# Fitting a nanobody to a transcription elongation factor

The surface this nanobody covers, on a transcription elongation factor from Acetobacteraceae, consists largely of loops, with hydrophobic side chains lying among polar and acidic ones. All structures and binding outcomes here are computed, not measured.

Target sequence: MSRAFVSEEAEENRASAVPERPVSAHPNLVTPNGLALIDSALASAQAALADTASDDTVRPRRLRDLRYWQARRATAMPIEARTSAPDEVVFGVLVTVKRGRTTSHFRIVGEDEADPAQGLLSYISPLAAALLGAEAGETVEIEGREPVQVLAIDV

Starting nanobody: QVQLQESGGGLVQAGGSLRLSCTTSGFTSGIYVMSWFRQAPGEEREFVGEIMSSVGSTRYADSVKGRFTISRDNAKNTFYLQMNSLKTEDTAVYYCARGPPESWGSPTDDADPWGQGTQVTVSS

Backbone model:
């Protein structure tokens, strides 16, 4: 009985209190894997909403998440995978870098695919911005950090 | 502090081809948009096409689609406008411009530096 007492006004107030998830103003560049991740996230958000009763208190959050992934899919700019290594760091490539005594491997990817723990570096990050356009053998500088040398560029 | 210089303009007969160059000074890292515009006497500057650096995506005005191609020479910080099947209506001063990546689709509002321009004259 108490659950049947919750009004549409209470649900609407709860919905207005859910913070909107901001959509990036940067171009939505996506790798093939990044596009697949967005498509999967959109499908999951649609399924979650379809399974949600109209008076469920979680519904406003599921609507917000759906709006986010709809926007990301609509603005996606798919970038085809390269079949050979280019002469410079471009979106989607694997870059091997040296910083001090440490060698690291990063793939430059879109914002939704980014995962620093897995070496997936958002193209808008300061490190990616410095690396984009560099050739193998070049050293790039990032304000307040040690110089980074590009060792290799791979697909 | 990025400087742009257009070159490669000249006189060409209708149906002919010409390649313009836009050379940027110094190394430019990150993603940016390089755009081509043209302006005929007494007309407003008209968008021709653009390329997103370090990505390769291009888009073109309908009037030049299929005839013009933008490309980049990574080694020399040079962008090209390859113009094929030229028409007398293509006669104009051609400019290149650089803008932030957010200007993709609306390049005139966010162009940072402009080049000096290069004259293309297409004779019948």
């Amino acid at each position: 009985m108490s659950r049947a007492f919750v009004s549409e006004e209470a649900e609407e107030n709860r919905a207005s209190a859910v913070p909107e998830r901001p959509v990036s103003a940067h171009p939505n560049l996506v790798t093939p894997n990044g596009l697949a991740l967005i498509d999967s996230a959109l499908a999951s958000a649609q399924a979650a909403l379809a399974d949600t009763a109209s008076d469920d208190t979680v519904r406003p959050r599921r609507l917000r998440d759906l709006r986010y992934w709809q926007a990301r899919r609509a603005t996606a700019m798919p970038i085809e995978a390269r079949t050979s290594a280019p002469d410079e760091v471009v979106f989607g490539v694997l870059v091997t870098v040296k910083r001090g005594r440490t060698t690291s491997h990063f793939r430059i990817v879109g914002e939704d695919e980014a995962d620093p723990a897995q070496g997936l570096l958002s193209y808008i990050s300061p490190l990616a911005a410095a690396l984009l356009g560099a050739e193998a053998g070049e050293t790039v500088e990032i304000e307040g950090r040690e110089p980074v040398q590009v060792l290799a560029i791979d697909v | 502090q990025v400087q742009l210089q257009e070159s490669g303009g000249g006189l060409v007969q209708a149906g002919g081809s010409l390649r313009l160059s836009c050379t940027t000074s110094g190394f430019t890292s990150g993603i940016y948009v390089m755009s081509w515009f043209r302006q005929a006497p007494g007309e407003e500057r008209e968008f021709v096409g653009e390329i997103m650096s370090s990505v390769g995506s291009t888009r073109y005005a309908d009037s030049v689609k299929g005839r013009f191609t933008i490309s980049r020479d990574n080694a020399k910080n040079t962008f090209y406008l390859q113009m094929n099947s030229l028409k007398t209506e293509d006669t104009a001063v051609y400019y290149c411009a650089r803008g932030p990546p957010e200007s993709w689709g609306s390049p005139t509002d966010d162009a940072d530096p402009w080049g000096q321009g290069t004259q293309v004259t297409v004779s019948s």

Numbering runs sequentially along each chain, without an antibody scheme. Initially, the binder's CDR1 loop meets target Tyr123, Ala129, Ala130 and Leu132. CDR2 reaches target Pro27, Leu29, Ile79, Phe91 and Leu132, while CDR3 covers target His26, Pro27 and Met77. Each step mutates the current lead, the best design so far.

## 1. S54M and E102L

What is the expected binding outcome of S54M with E102L?

Result: Probably diminished binding. In the starting design, binder Ser54 shares a backbone hydrogen bond with target Phe91 and touches Leu132, while binder Glu102 hydrogen-bonds to target His26. Leucine's side chain cannot form that bond, but the variant has no reliable pose to show which mutation matters.

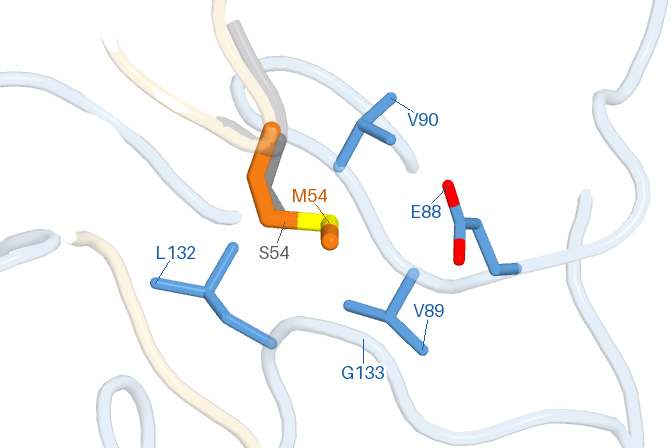
S54M near target Glu88, Val90 and Leu132, with the old side chain gray, the new one orange and target residues blue. Dashes in these pictures mark polar contacts in a single prediction; some don't hold up in repeat predictions, and the text doesn't count them.

## 2. S57I and E102I

Do S57I and E102I tend to improve or spoil predicted binding?

Result: They seem to do neither, so the current lead stays. Binder Ile57, like the serine, only grazes target Met77 and Ile79, and also brushes Leu29. Binder Ile102 trades the hydrogen bond with target His26 for packing against Ala25, possibly an even exchange.

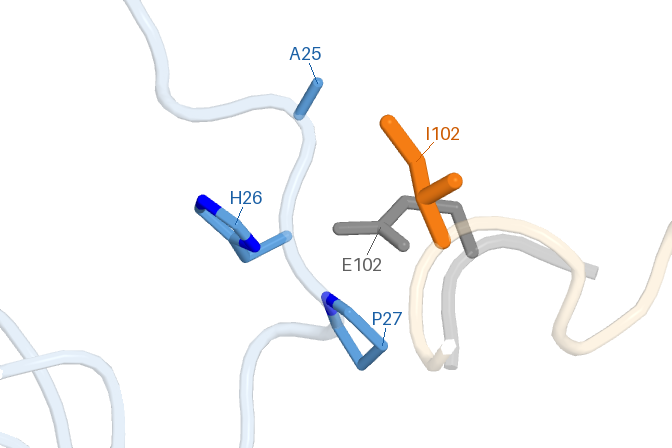
E102I beside target Ala25, His26 and Pro27.

## 3. F27I and M52W

Do F27I and M52W make a better or a worse predicted binder?

Result: A far worse one, with no dependable pose. Binder Phe27 only skims target Gly133, whereas binder Met52 rests against target Pro27 and Leu29. A rigid tryptophan may not fit where flexible methionine does, though losing Phe27 could also disturb CDR1.

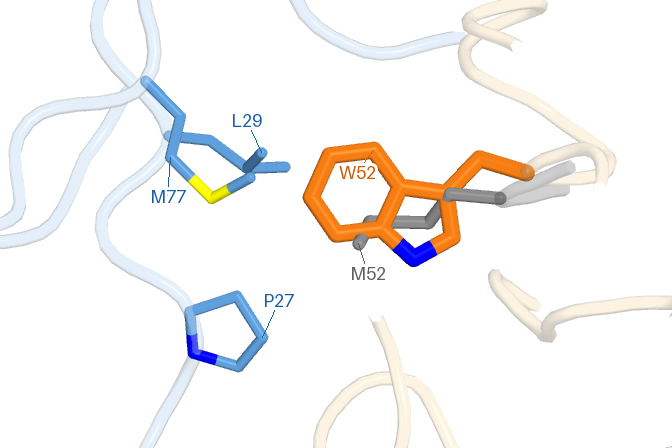
M52W with target Pro27, Leu29 and Met77.

## 4. F27N and E102L

How is binding expected to respond to F27N with E102L?

Result: It probably falls sharply. The variant cannot be placed reliably. It gives up the glutamate that bonds to target His26, along with binder Phe27. That ring hardly meets the target, so any contribution it makes may lie in supporting its own loop.

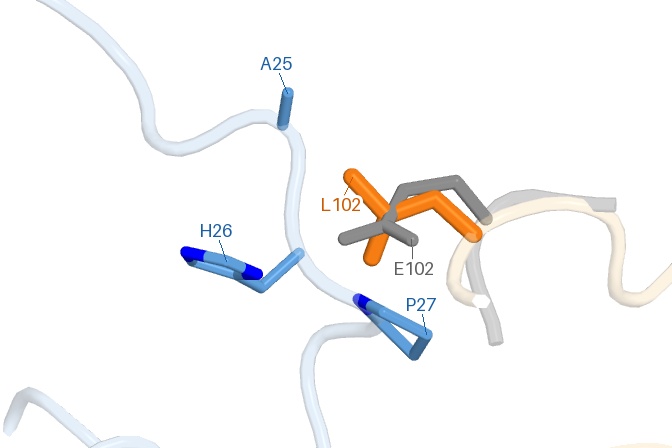
E102L laid onto the earlier pose, near target Ala25, His26 and Pro27.

## 5. G30R and P101F

Are G30R and P101F predicted to improve binding or spoil it?

Result: To spoil it badly, leaving no convincing pose. Binder Gly30 makes backbone hydrogen bonds with target Ala129 and Leu132, and binder Pro101 leans on target Pro27. Glycine and proline both shape loops, so bulky replacements may distort these close approaches.

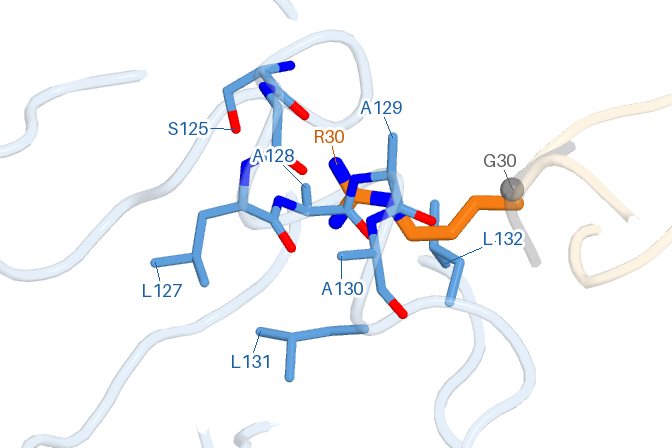
G30R laid onto the earlier pose, near target Ala129, Ala130 and Leu132.

## 6. S29R and G99K

Is the modelled binder better or worse with S29R and G99K?

Result: Better, and both mutations carry forward. Binder Ser29 bonds to the backbone of target Ala129 and touches Ala130. Arginine instead lies along target Leu132, Gly133 and Ala134 and forms a salt bridge with Glu138. Its length and charge plausibly suit this patch. Binder position 99 makes no lasting contact before or after, though lysine could help indirectly.

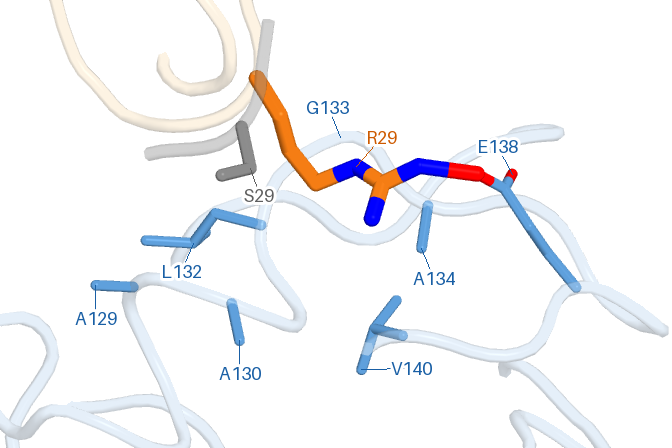
S29R among target Leu132, Gly133, Ala134 and Glu138.

## 7. R29Y and E102N

What should we expect from R29Y with E102N?

Result: Probably much weaker binding, with no trustworthy pose. Tyrosine lacks the charge that pairs binder Arg29 with target Glu138. Asparagine is shorter than binder Glu102 and may not reach target His26. Either change could be responsible.

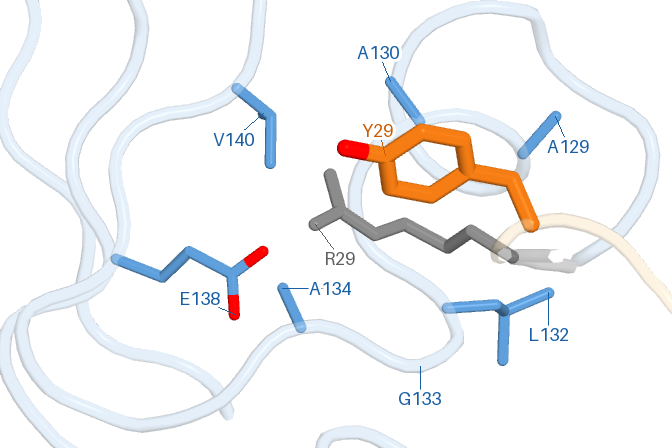
R29Y near target Leu132, Ala134 and Glu138.

## 8. G30E and I31L

Do G30E and I31L tend to help or harm computed binding?

Result: They harm it greatly, and the pose becomes uncertain. In the current lead, binder Gly30 bonds to the backbone of target Leu132, and binder Ile31 nestles against target Tyr123 and Leu132. Leucine stays hydrophobic but branches differently, while glutamate adds bulk and charge where neither may fit.

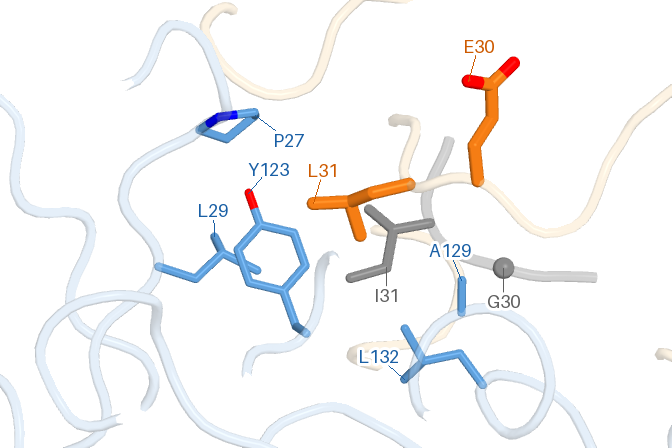
I31L and G30E with target Tyr123, Ala129 and Leu132.

## 9. S54M and S57I

Do S54M and S57I yield a better or a worse binder in the prediction?

Result: A better one, which becomes the current lead. Binder Met54 keeps the backbone bond to target Phe91 and replaces serine's hydrogen bond to Glu88 with packing against Glu88, Leu132 and Gly133. Binder Ile57 now settles onto target Ile79. Elsewhere, binder Val55 gains contact with target Leu29, and binder Lys76 loses a salt bridge to target Glu135.

Broader hydrophobic contact may explain the gain. Both mutations appear earlier beside changes at binder position 102, a reminder that a pair's outcome does not judge each member.

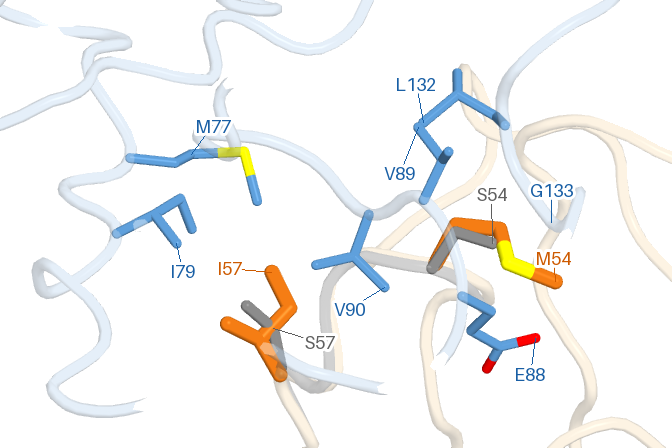
S54M and S57I with target Ile79, Glu88, Leu132 and Gly133.

## 10. V55W and E102L

What is the predicted effect of V55W with E102L?

Result: Probably a large loss of binding. No reliable pose emerges. Binder Val55 sits against target Leu29 and Ile79, where tryptophan may be too large. Binder Glu102, which now touches target His26 and Pro27 besides making its hydrogen bond, is also replaced, so the cause stays open.

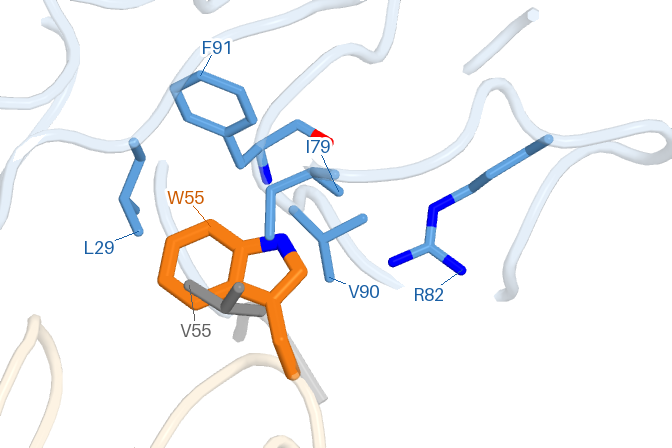
V55W near target Leu29, Ile79 and Phe91.

## 11. G30Y and P101V

Are G30Y and P101V expected to strengthen or weaken binding?

Result: To weaken it greatly. Binder Gly30 by now only brushes target Ala129 and Leu132, and tyrosine finds no stable contact. Binder Val101 touches target Pro27 as proline does, but binder Glu102 loses its contact there, while binder Lys76 regains its bridge to target Glu135. These modest changes do not explain so large a drop.

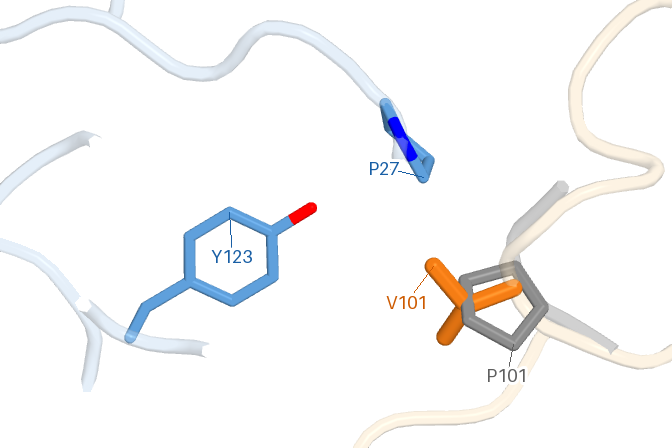
P101V with target Pro27 and Tyr123.

## 12. R29F and P101T

Do R29F and P101T give a better or a worse modelled binder?

Result: A much worse one, lacking a credible pose. Binder Arg29 bonds to the backbone of target Ala130, touches Leu132 and pairs with Glu138. A phenyl ring offers neither hydrogen bonding nor charge. Replacing binder Pro101 with threonine may also loosen CDR3 beside target Pro27.

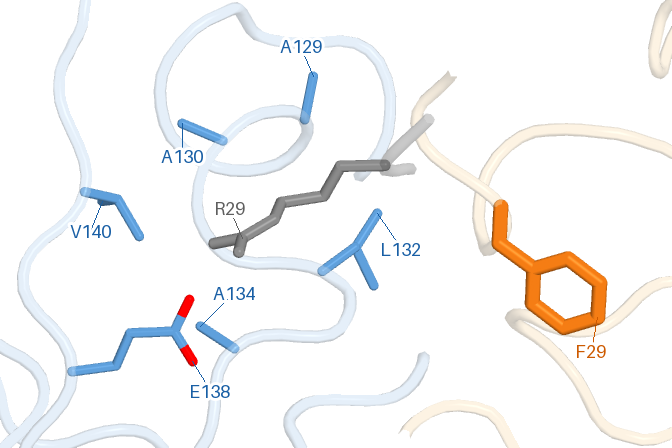
R29F laid onto the earlier pose, near target Ala130, Leu132 and Glu138.

## 13. R29F and G30L

What binding outcome is expected from R29F with G30L?

Result: Probably a steep decline. Neither new residue holds a target contact, so the bridge to target Glu138 disappears. The binder shifts: its Ile31 leaves target Tyr123 and Leu132, and its Met54 exchanges target Gly133 for Tyr123. Added hydrophobic bulk here appears to unseat CDR1.

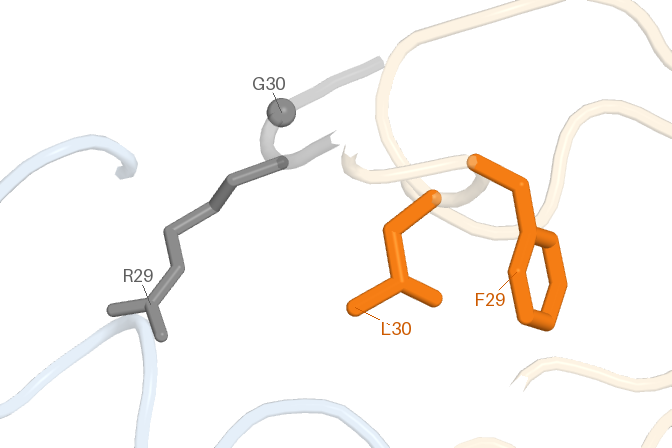
R29F and G30L, with the old binder laid onto the new pose and no target residue close enough to draw.

## 14. R29Q and I57F

Do R29Q and I57F tend to raise or lower predicted affinity?

Result: They tend to lower it. Binder Gln29 touches target Ala130 but loses arginine's other interactions, including the salt bridge. Binder Phe57 spreads beyond target Ile79 to Leu29, Met77 and Pro78, while binder Val55 loses contact with target Ile79. The ring's wider reach apparently fails to offset these losses.

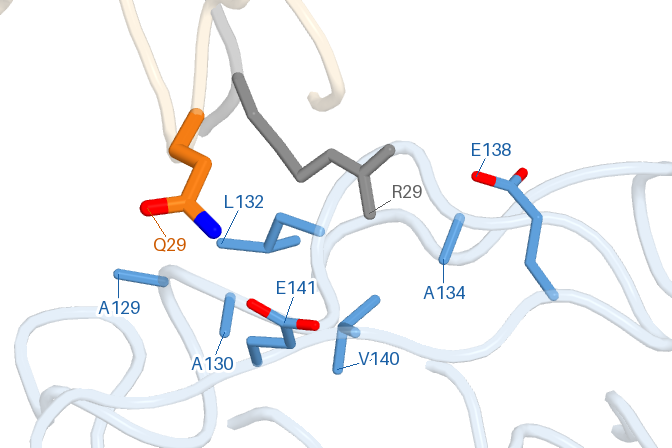
R29Q near target Ala130, Leu132 and Glu138.

## 15. S53T and M54L

Is the binder predicted to be better or worse with S53T and M54L?

Result: Better, and both mutations are kept. Binder Leu54 retains methionine's contacts and the backbone bond to target Phe91, and adds target Val90, suggesting that its branched shape fits more closely. Binder position 53 makes no consistent contact either way, but threonine could influence the loop. In the framework, binder Lys76 gains a salt bridge to target Asp87 as binder Arg72 loses one to target Glu88.

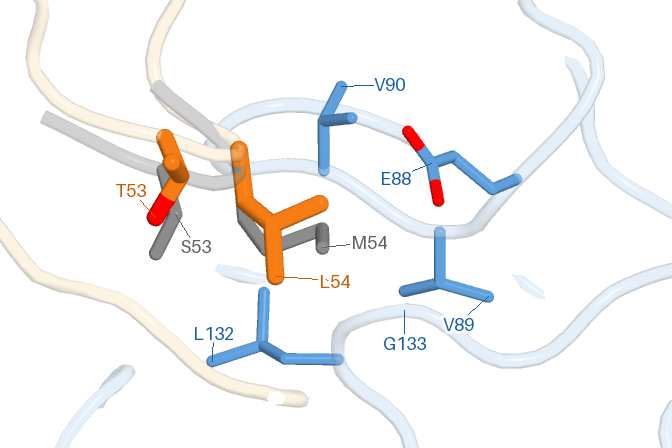
M54L and S53T with target Glu88, Val90, Leu132 and Gly133.

## What this target wants

The best design comes from step 15. It carries S29R, S53T, S54L, S57I and G99K, has a confidently modelled interface, and is predicted to bind far better than the start.

Final nanobody: QVQLQESGGGLVQAGGSLRLSCTTSGFTRGIYVMSWFRQAPGEEREFVGEIMTLVGITRYADSVKGRFTISRDNAKNTFYLQMNSLKTEDTAVYYCARKPPESWGSPTDDADPWGQGTQVTVSS

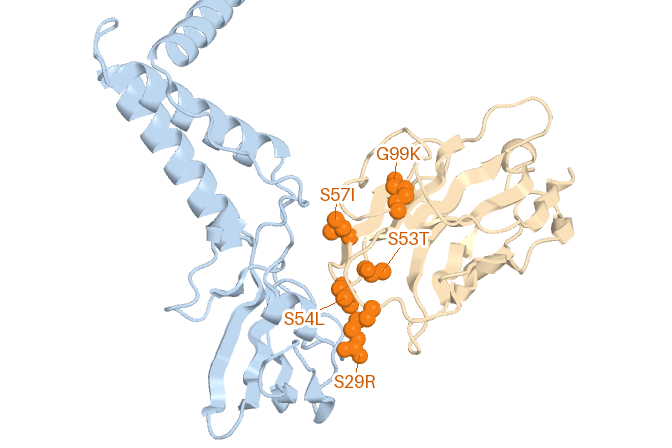
The final complex, with the target pale blue, the binder pale orange and side chains that differ from the start as orange spheres.

The predictions favor a long, positive arginine at binder position 29, reaching target Glu138. In CDR2 they favor medium-sized hydrophobic side chains: Leu54 against target Val90 and Leu132, with its backbone bonded to Phe91, Met52 on target Pro27, and Val55 and Ile57 on target Ile79.

Around these, binder Ile31 covers target Tyr123 and Leu132, and binder Lys76 pairs with target Asp87 and Glu88. Binder Pro101, Glu102 and Trp104 meet target Pro27, His26 and Met77 respectively, although isoleucine at 102 is tolerated in one pairing.

The predictions disfavor designs that replace binder Phe27, Arg29, Gly30 or Pro101, or put tryptophan at 52 or 55 or leucine at 102. Because the mutations come in pairs, each preference is an inference. Overall, they favor preserved loop shapes, moderate hydrophobic bulk and positive charges facing the target's acidic residues.